Researcher: Which surface of the target does this nanobody cover?

Modeller: A patch of loops, strands and helices on riboflavin kinase from Eremothecium gossypii. All structures and outcomes here are computed predictions, not measurements.

Researcher: The target sequence is: MARRPVDIPIPASPVQPFPILTEYVDIVAGFGRGSAELGIPTANVPIEQLPSEVNEMATGVYFGWARLRPNMDQEAQVHHRNDGSEVIYNFGSKLSETERGVFPIVLSVGWNPFYNNSKKTVELHILNDFEEDFYGAKIKFSFLGYIRPELNYTTKEALIEDIHTDIKIASEVLHTEPYSSLKNQL

The starting binder is: QLQLVESGGGLVQAGGSMRLSCAASGSSSNDIMGWHRQAPGKQRELVAAIAGDLTHYDDSVKGRFTISRDNTKNTVYLQMNSLKVEDTAVYYCARMSGFFLIADYWGQGTQVTVSS

Co-folded model of the target and the binder:
Amino acid sequence: MARRPVDIPIPASPVQPFPILTEYVDIVAGFGRGSAELGIPTANVPIEQLPSEVNEMATGVYFGWARLRPNMDQEAQVHHRNDGSEVIYNFGSKLSETERGVFPIVLSVGWNPFYNNSKKTVELHILNDFEEDFYGAKIKFSFLGYIRPELNYTTKEALIEDIHTDIKIASEVLHTEPYSSLKNQL
Amino acid sequence: QLQLVESGGGLVQAGGSMRLSCAASGSSSNDIMGWHRQAPGKQRELVAAIAGDLTHYDDSVKGRFTISRDNTKNTVYLQMNSLKVEDTAVYYCARMSGFFLIADYWGQGTQVTVSS
Repeated sequence: MARRPVDIPIPASPVQPFPILTEYVDIVAGFGRGSAELGIPTANVPIEQLPSEVNEMATGVYFGWARLRPNMDQEAQVHHRNDGSEVIYNFGSKLSETERGVFPIVLSVGWNPFYNNSKKTVELHILNDFEEDFYGAKIKFSFLGYIRPELNYTTKEALIEDIHTDIKIASEVLHTEPYSSLKNQL
Repeated sequence: QLQLVESGGGLVQAGGSMRLSCAASGSSSNDIMGWHRQAPGKQRELVAAIAGDLTHYDDSVKGRFTISRDNTKNTVYLQMNSLKVEDTAVYYCARMSGFFLIADYWGQGTQVTVSS
């Protein structure tokens, strides 16, 4: 049974290599149907568009800030995931002005076993309720700190419980200085 | 409603072969499906997974086990060859999320016992 480490302290301020800021990068469909069916929707971003430091980061859960932007040059498209399911890329055309604000995130750096762990995956859970999907939109975000290592779960309930704990930690830390002020870098 | 029913387990001698079946009524050809196993006193572990044309295997079973799917029968198979005593476990069929391959539906399991 996977166990969350009891005491991983969050530093009072970001420590090297943090903060790590991204450019606006693409939101893409994940490998298969995502965590929305688990009540924890995530956005996927391609690691090749992220700073090279991300390749050196430990797998695990991180926190930071993010903002979305529509990709105004794109018409809606139908794409297919690796499992063959259809995904509609609206390129963020439905994002409201409020939904383009800066929000807390919890994000995961992991491996995709179907690619023999040759390529890391980066998935973000944005702490906001969005009206529509936004595949093909742009996202700019930061890594500000490490929460925990990657764990193996045998039940979805255990995974969901740990993700809610991650969200609580991220929310509490991000509302303290200097973490709160770092949202202004986006 | 998705229902997963495993069959095909039993007793087999080391070095032998066995094929497990998972009847996955209510599943879609787009579902990620997998086989997990739980040995006595151990945590349940992913053994093999299939997503469209892609497969994944735990290192301990690579070259010996093959996962496959027959979408016309809504059935997922695990062909197990060159069985070892350490393969003894309850084997579970699962539907898995693309989110870190966490299982969101489980079958009731089928016992595989490998005797020396």

Numbering is sequential along each chain, without an antibody scheme. What does p.Asn30Lys + p.His56Tyr + p.Asp104Tyr do, across the binder's loops CDR1, CDR2 and CDR3?

Modeller: The modelled interaction gets weaker. Originally, Asn30 touches target Asp83, His56 hydrogen-bonds to the backbone of target Pro113, and Asp104 lies near the like-charged target Glu37. The variant has no reliable placement, so its contacts cannot explain the loss.

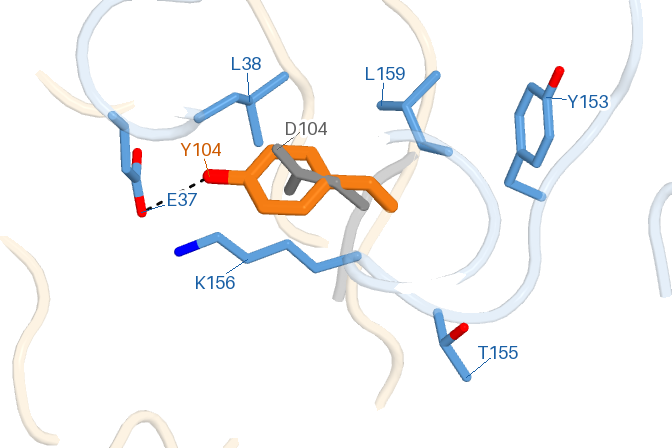
The p.Asp104Tyr site with target Glu37 and Lys156, showing the old side chain in gray, the new in orange and target residues in blue. Here and below, any dashes link polar atoms that lie close in one sampled model; the text follows the consensus of the predictions, so the two can differ.

Researcher: And p.Ser97Leu + p.Phe99Arg, in CDR3?

Modeller: This is predicted to bind slightly more tightly and becomes the parent sequence. Phe99 lay against target residues including Glu123 and Leu159. In a shifted pose, Arg99 forms salt bridges with target Glu123 and Glu150 and a hydrogen bond with Ser108, while Leu97 reaches target Lys156. Positive charge plausibly suits this acidic spot, though either substitution could contribute.

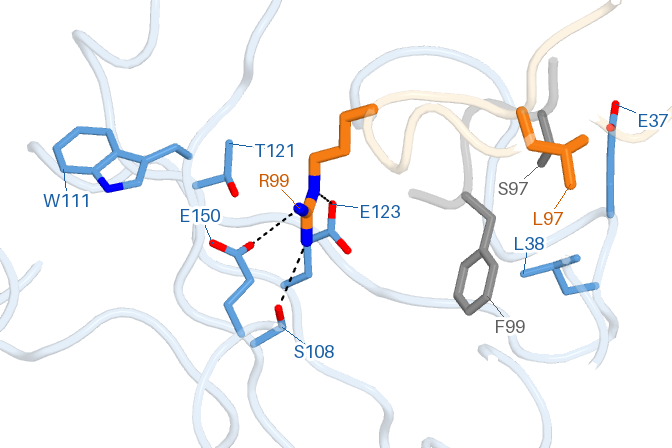
The substitutions p.Ser97Leu + p.Phe99Arg with target Leu38, Ser108, Glu123 and Glu150.

Researcher: What about p.Ala51Ile + p.His56Tyr + p.Ile102His, in CDR2 and CDR3?

Modeller: It is predicted to bind far more weakly. In the parent sequence, Ala51 meets target Phe31 and Phe114, and Ile102 rests against target Tyr153 and Leu159. Added bulk or polarity might disturb these greasy contacts, but the new pose is too uncertain to tell.

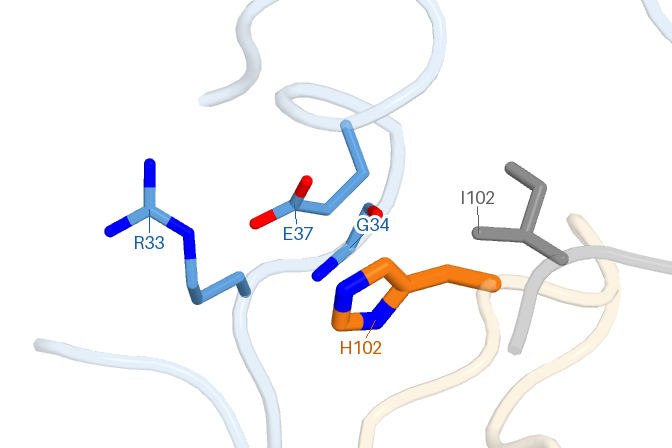
The p.Ile102His site with target Arg33, Gly34 and Glu37.

Researcher: How does p.Asn30His + p.Phe100Val fare, in CDR1 and CDR3?

Modeller: Predicted binding is about unchanged, so the parent sequence stays. His30 adds hydrogen bonds to the target backbone at Asp83 and Ser85, while the smaller Val100 nearly loses target Leu159. Gain and loss may cancel.

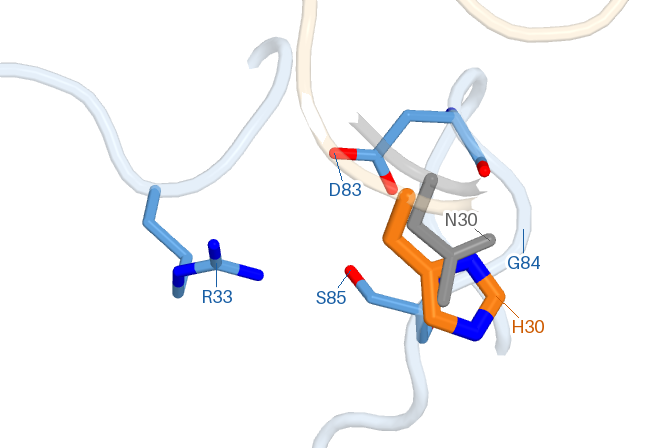
The p.Asn30His site with target Asp83, Gly84 and Ser85.

Researcher: And p.Ile50Phe + p.Arg99Lys + p.Leu101Phe?

Modeller: The modelled interaction gets slightly weaker. Lys99 keeps the salt bridge to target Glu123 but loses Glu150, perhaps because lysine offers fewer bonding directions than arginine. Position 50 in CDR2 still only grazes target Phe114, and position 101 in CDR3 still covers target Pro113 and Phe114.

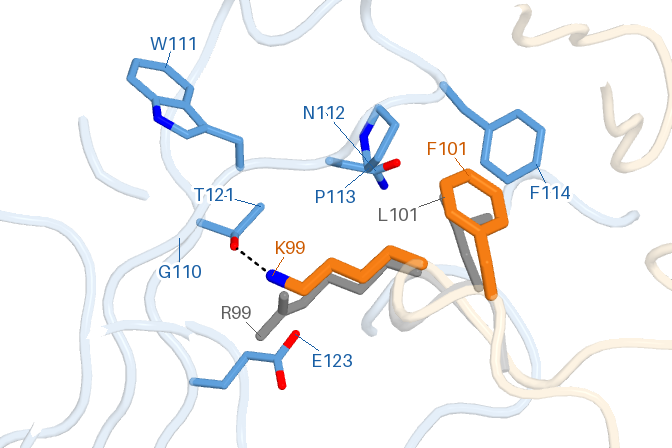
The substitutions p.Arg99Lys + p.Leu101Phe with target Pro113, Phe114 and Glu123.

Researcher: What follows from p.Leu54Ile + p.His56Trp, in CDR2?

Modeller: A far weaker modelled interaction, with no dependable pose. Leu54 had nestled among target Phe31, Phe114 and Tyr115, and His56 against target Pro113 and Phe114. Different branching or a larger ring may fit this aromatic patch poorly.

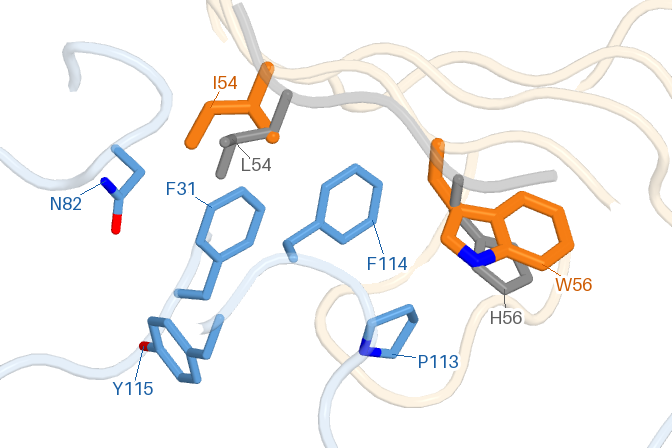
The substitutions p.Leu54Ile + p.His56Trp with target Phe31, Pro113, Phe114 and Tyr115.

Researcher: What about p.Asn30Thr + p.Met96Leu + p.Phe100Arg?

Modeller: The modelled interaction gets stronger, and all three carry forward. Phe100 simply leaned on target Leu159; Arg100 keeps that contact, hydrogen-bonds to target Ser108 and pairs with Glu123 and Glu150. Thr30 touches target Asp83 and Ser85, while position 96 in CDR3 still makes no lasting contact. Charge pairing is a likely contributor, though this round does not isolate it.

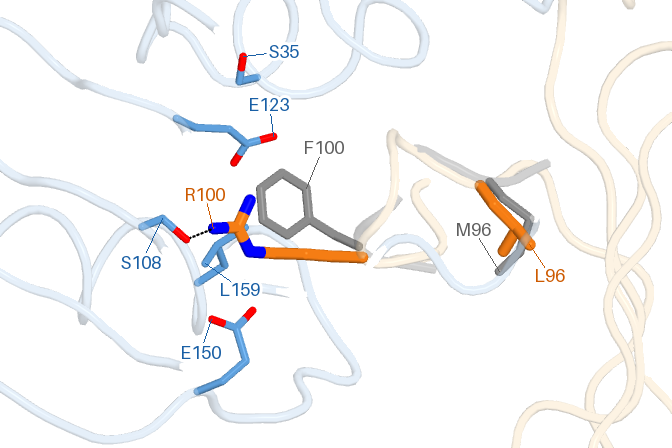
The substitutions p.Met96Leu + p.Phe100Arg with target Ser108, Glu123, Glu150 and Leu159.

Researcher: And p.Leu54Asn + p.Arg99Phe?

Modeller: That variant is predicted to bind more weakly. Polar Asn54 keeps target Phe114 but loses Phe31 and Tyr115. Phe99 makes broad contact yet cannot replace arginine's salt bridges and hydrogen bonds. Either loss could matter.

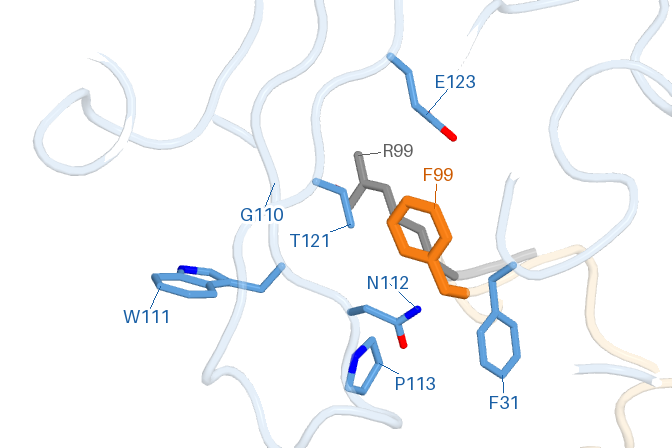
The p.Arg99Phe site with target Trp111, Thr121 and Glu123.

Researcher: How about p.Ala49Leu + p.His56Ile, in CDR2?

Modeller: The modelled interaction gets much weaker. Ala49 sat against target Phe114, where leucine may be too large, and isoleucine's side chain cannot hydrogen-bond to target Pro113 as histidine's did. Without a trustworthy pose, these explanations remain guesses.

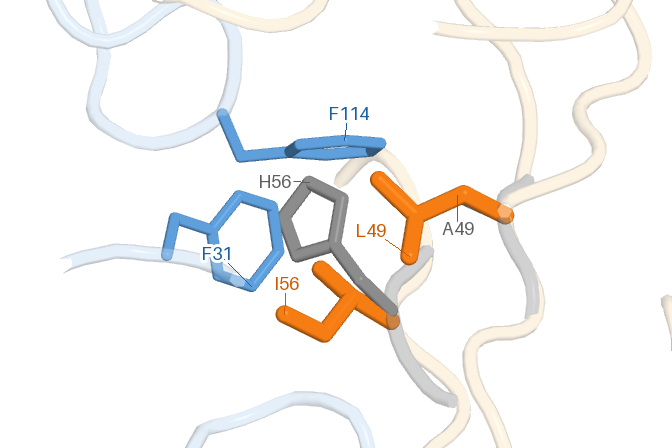
The substitutions p.Ala49Leu + p.His56Ile with target Phe31 and Phe114.

Researcher: What does p.His56Arg + p.Ile102Val do?

Modeller: Predicted binding holds about level, and neither is kept. Arg56 loses the hydrogen bond but still lies against target Pro113 and Phe114, suggesting that bond is dispensable. Val102 preserves isoleucine's contacts with target Tyr153, Thr155, Lys156 and Leu159.

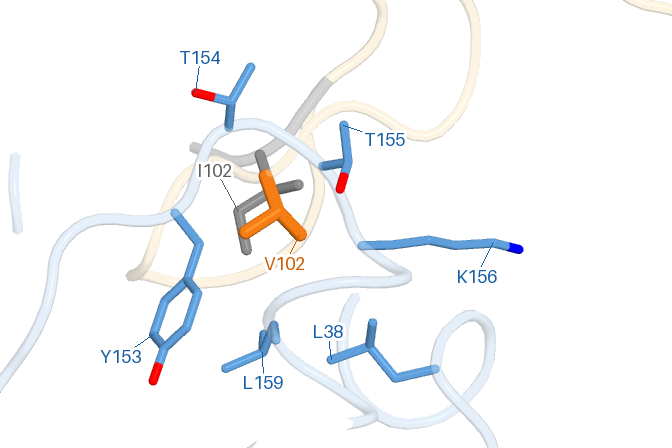
The p.Ile102Val site with target Tyr153, Thr155, Lys156 and Leu159.

Researcher: And p.Leu54Gly + p.Arg100Tyr?

Modeller: Weaker binding is predicted. Lacking a side chain, Gly54 all but leaves the target's aromatic patch. Tyr100 touches target Leu38 and Leu159 but gives up the salt bridges. The two effects cannot be separated here.

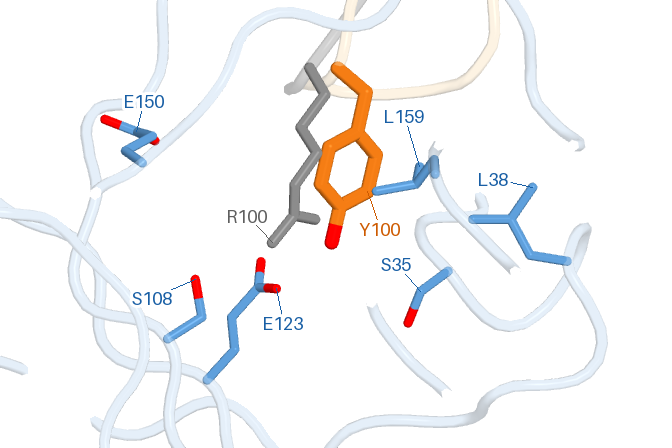
The p.Arg100Tyr site with target Leu38, Glu123, Glu150 and Leu159.

Researcher: What about p.Arg99Lys + p.Arg100Tyr + p.Ile102Val, all in CDR3?

Modeller: The modelled interaction is about the same, so the parent sequence stands. The salt bridges to target Glu150 disappear, but Lys99 still pairs with target Glu123, and Tyr100 hydrogen-bonds to it. New contacts with target Thr154, from binder Val102, Ala103 and framework Arg44, may compensate.

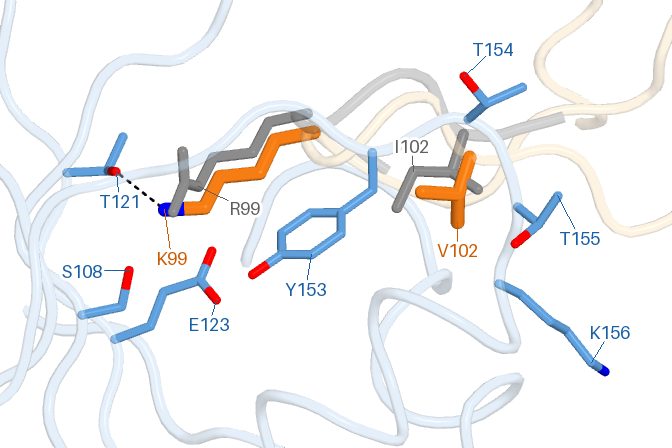
The substitutions p.Arg99Lys + p.Ile102Val with target Thr121, Glu123 and Thr154.

Researcher: And p.Thr55Trp + p.Arg99Gln + p.Leu101Tyr?

Modeller: This is predicted to bind far more weakly. Neutral Gln99 hydrogen-bonds to target Glu123 but forms no salt bridges. Position 55 in CDR2 stays marginal, and Tyr101 retains target Pro113 and Phe114. Lost charge may contribute, though the contacts do not fully explain so large a drop.

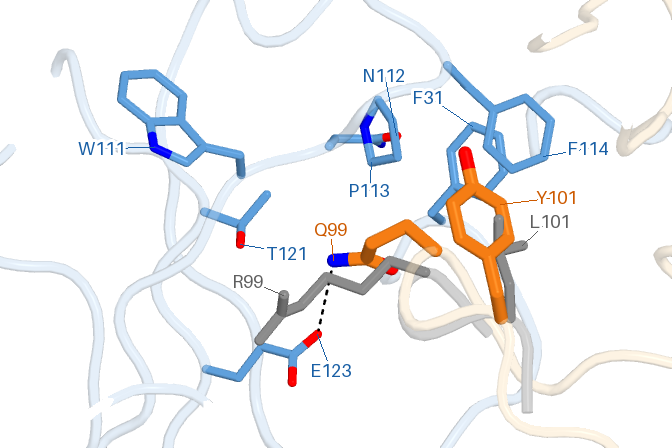
The substitutions p.Arg99Gln + p.Leu101Tyr with target Pro113, Phe114 and Glu123.

Researcher: How does p.Ile50Met + p.His56Met fare?

Modeller: The modelled interaction gets weaker. Position 50 remains peripheral, while Met56 keeps target Phe114 but loses Pro113 entirely. Since Arg56 was tolerated, resting against that proline may matter more than hydrogen-bonding to it.

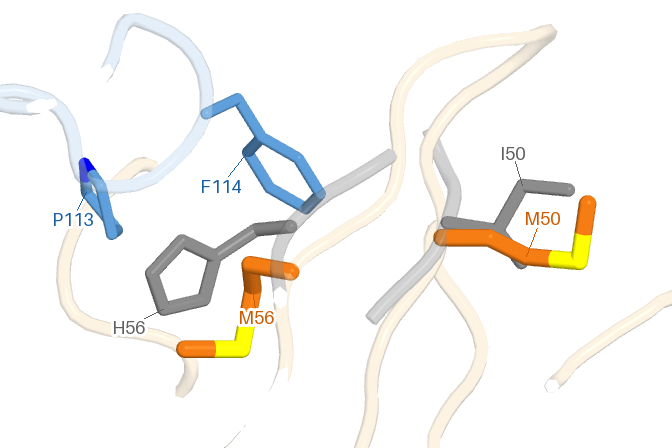
The substitutions p.Ile50Met + p.His56Met with target Pro113 and Phe114.

Researcher: What about p.Ala51Asn + p.Ala103Pro, in CDR2 and CDR3?

Modeller: It is predicted to bind more tightly and becomes the parent sequence. Asn51 keeps alanine's contacts with target Phe31 and Phe114 and adds a hydrogen bond to target Asn82. Pro103 settles against target Thr154, which alanine only brushed, and may also stiffen the loop.

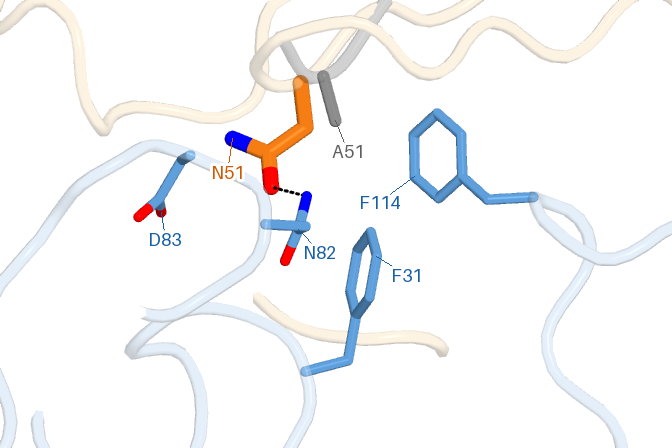
The p.Ala51Asn site with target Phe31, Asn82 and Phe114.

Researcher: And p.Asn51Ala + p.Arg99Phe?

Modeller: The modelled interaction gets weaker. Ala51 gives up the hydrogen bond to target Asn82, and Phe99 loses the salt bridges to target Glu123 and Glu150. Gains elsewhere, including a salt bridge from binder Asp31 to target Arg33, apparently fall short.

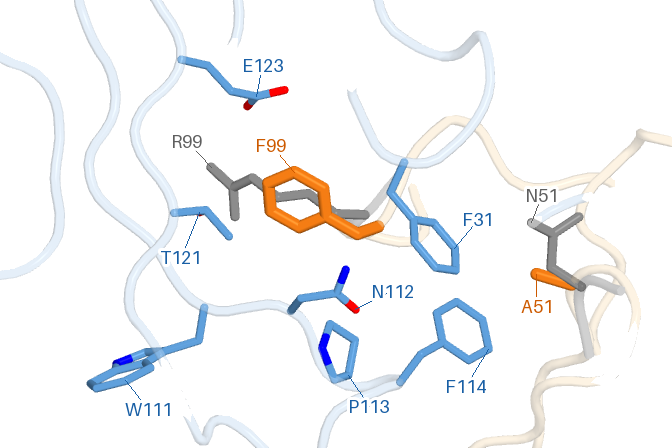
The substitutions p.Asn51Ala + p.Arg99Phe with target Phe31, Phe114 and Glu123.

Researcher: Which design is best overall?

Modeller: The one carrying p.Asn30Thr + p.Ala51Asn + p.Met96Leu + p.Ser97Leu + p.Phe99Arg + p.Phe100Arg + p.Ala103Pro. It is predicted to bind far more tightly than the start, with moderate confidence in its interface.

Its sequence is: QLQLVESGGGLVQAGGSMRLSCAASGSSSTDIMGWHRQAPGKQRELVAAINGDLTHYDDSVKGRFTISRDNTKNTVYLQMNSLKVEDTAVYYCARLLGRRLIPDYWGQGTQVTVSS

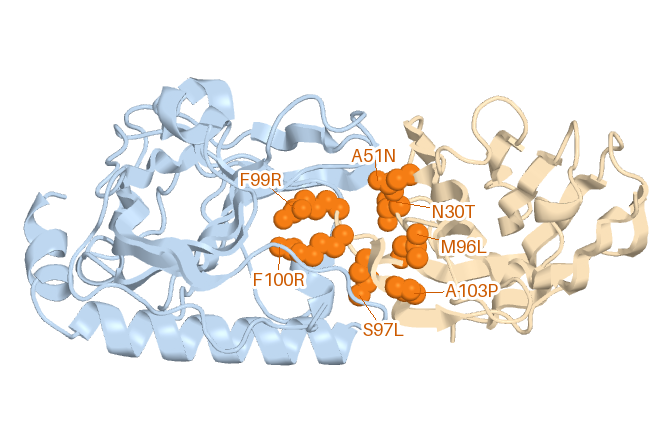
The final complex, with the target in pale blue, the binder in pale orange and side chains that differ from the start as orange spheres.

Researcher: So what does this target want from a binder?

Modeller: Substitutions always came in groups, so individual preferences are inferences. The predictions favor positive charge in CDR3 facing target Glu123 and Glu150, with arginine at binder positions 99 and 100, although Lys99 with Tyr100 and Val102 does about as well. Nearby, they favor nonpolar Leu97, isoleucine or valine at 102, and Pro103 along the target stretch from Tyr153 to Leu159.

Around target Phe31, Pro113 and Phe114, they favor a close fit from the binder: small Ala49, hydrogen-bonding Asn51, leucines at 54 and 101, and histidine or arginine at 56. They argue against removing the charge at 99, making 54 tiny or polar, and putting tyrosine, tryptophan, isoleucine or methionine at 56.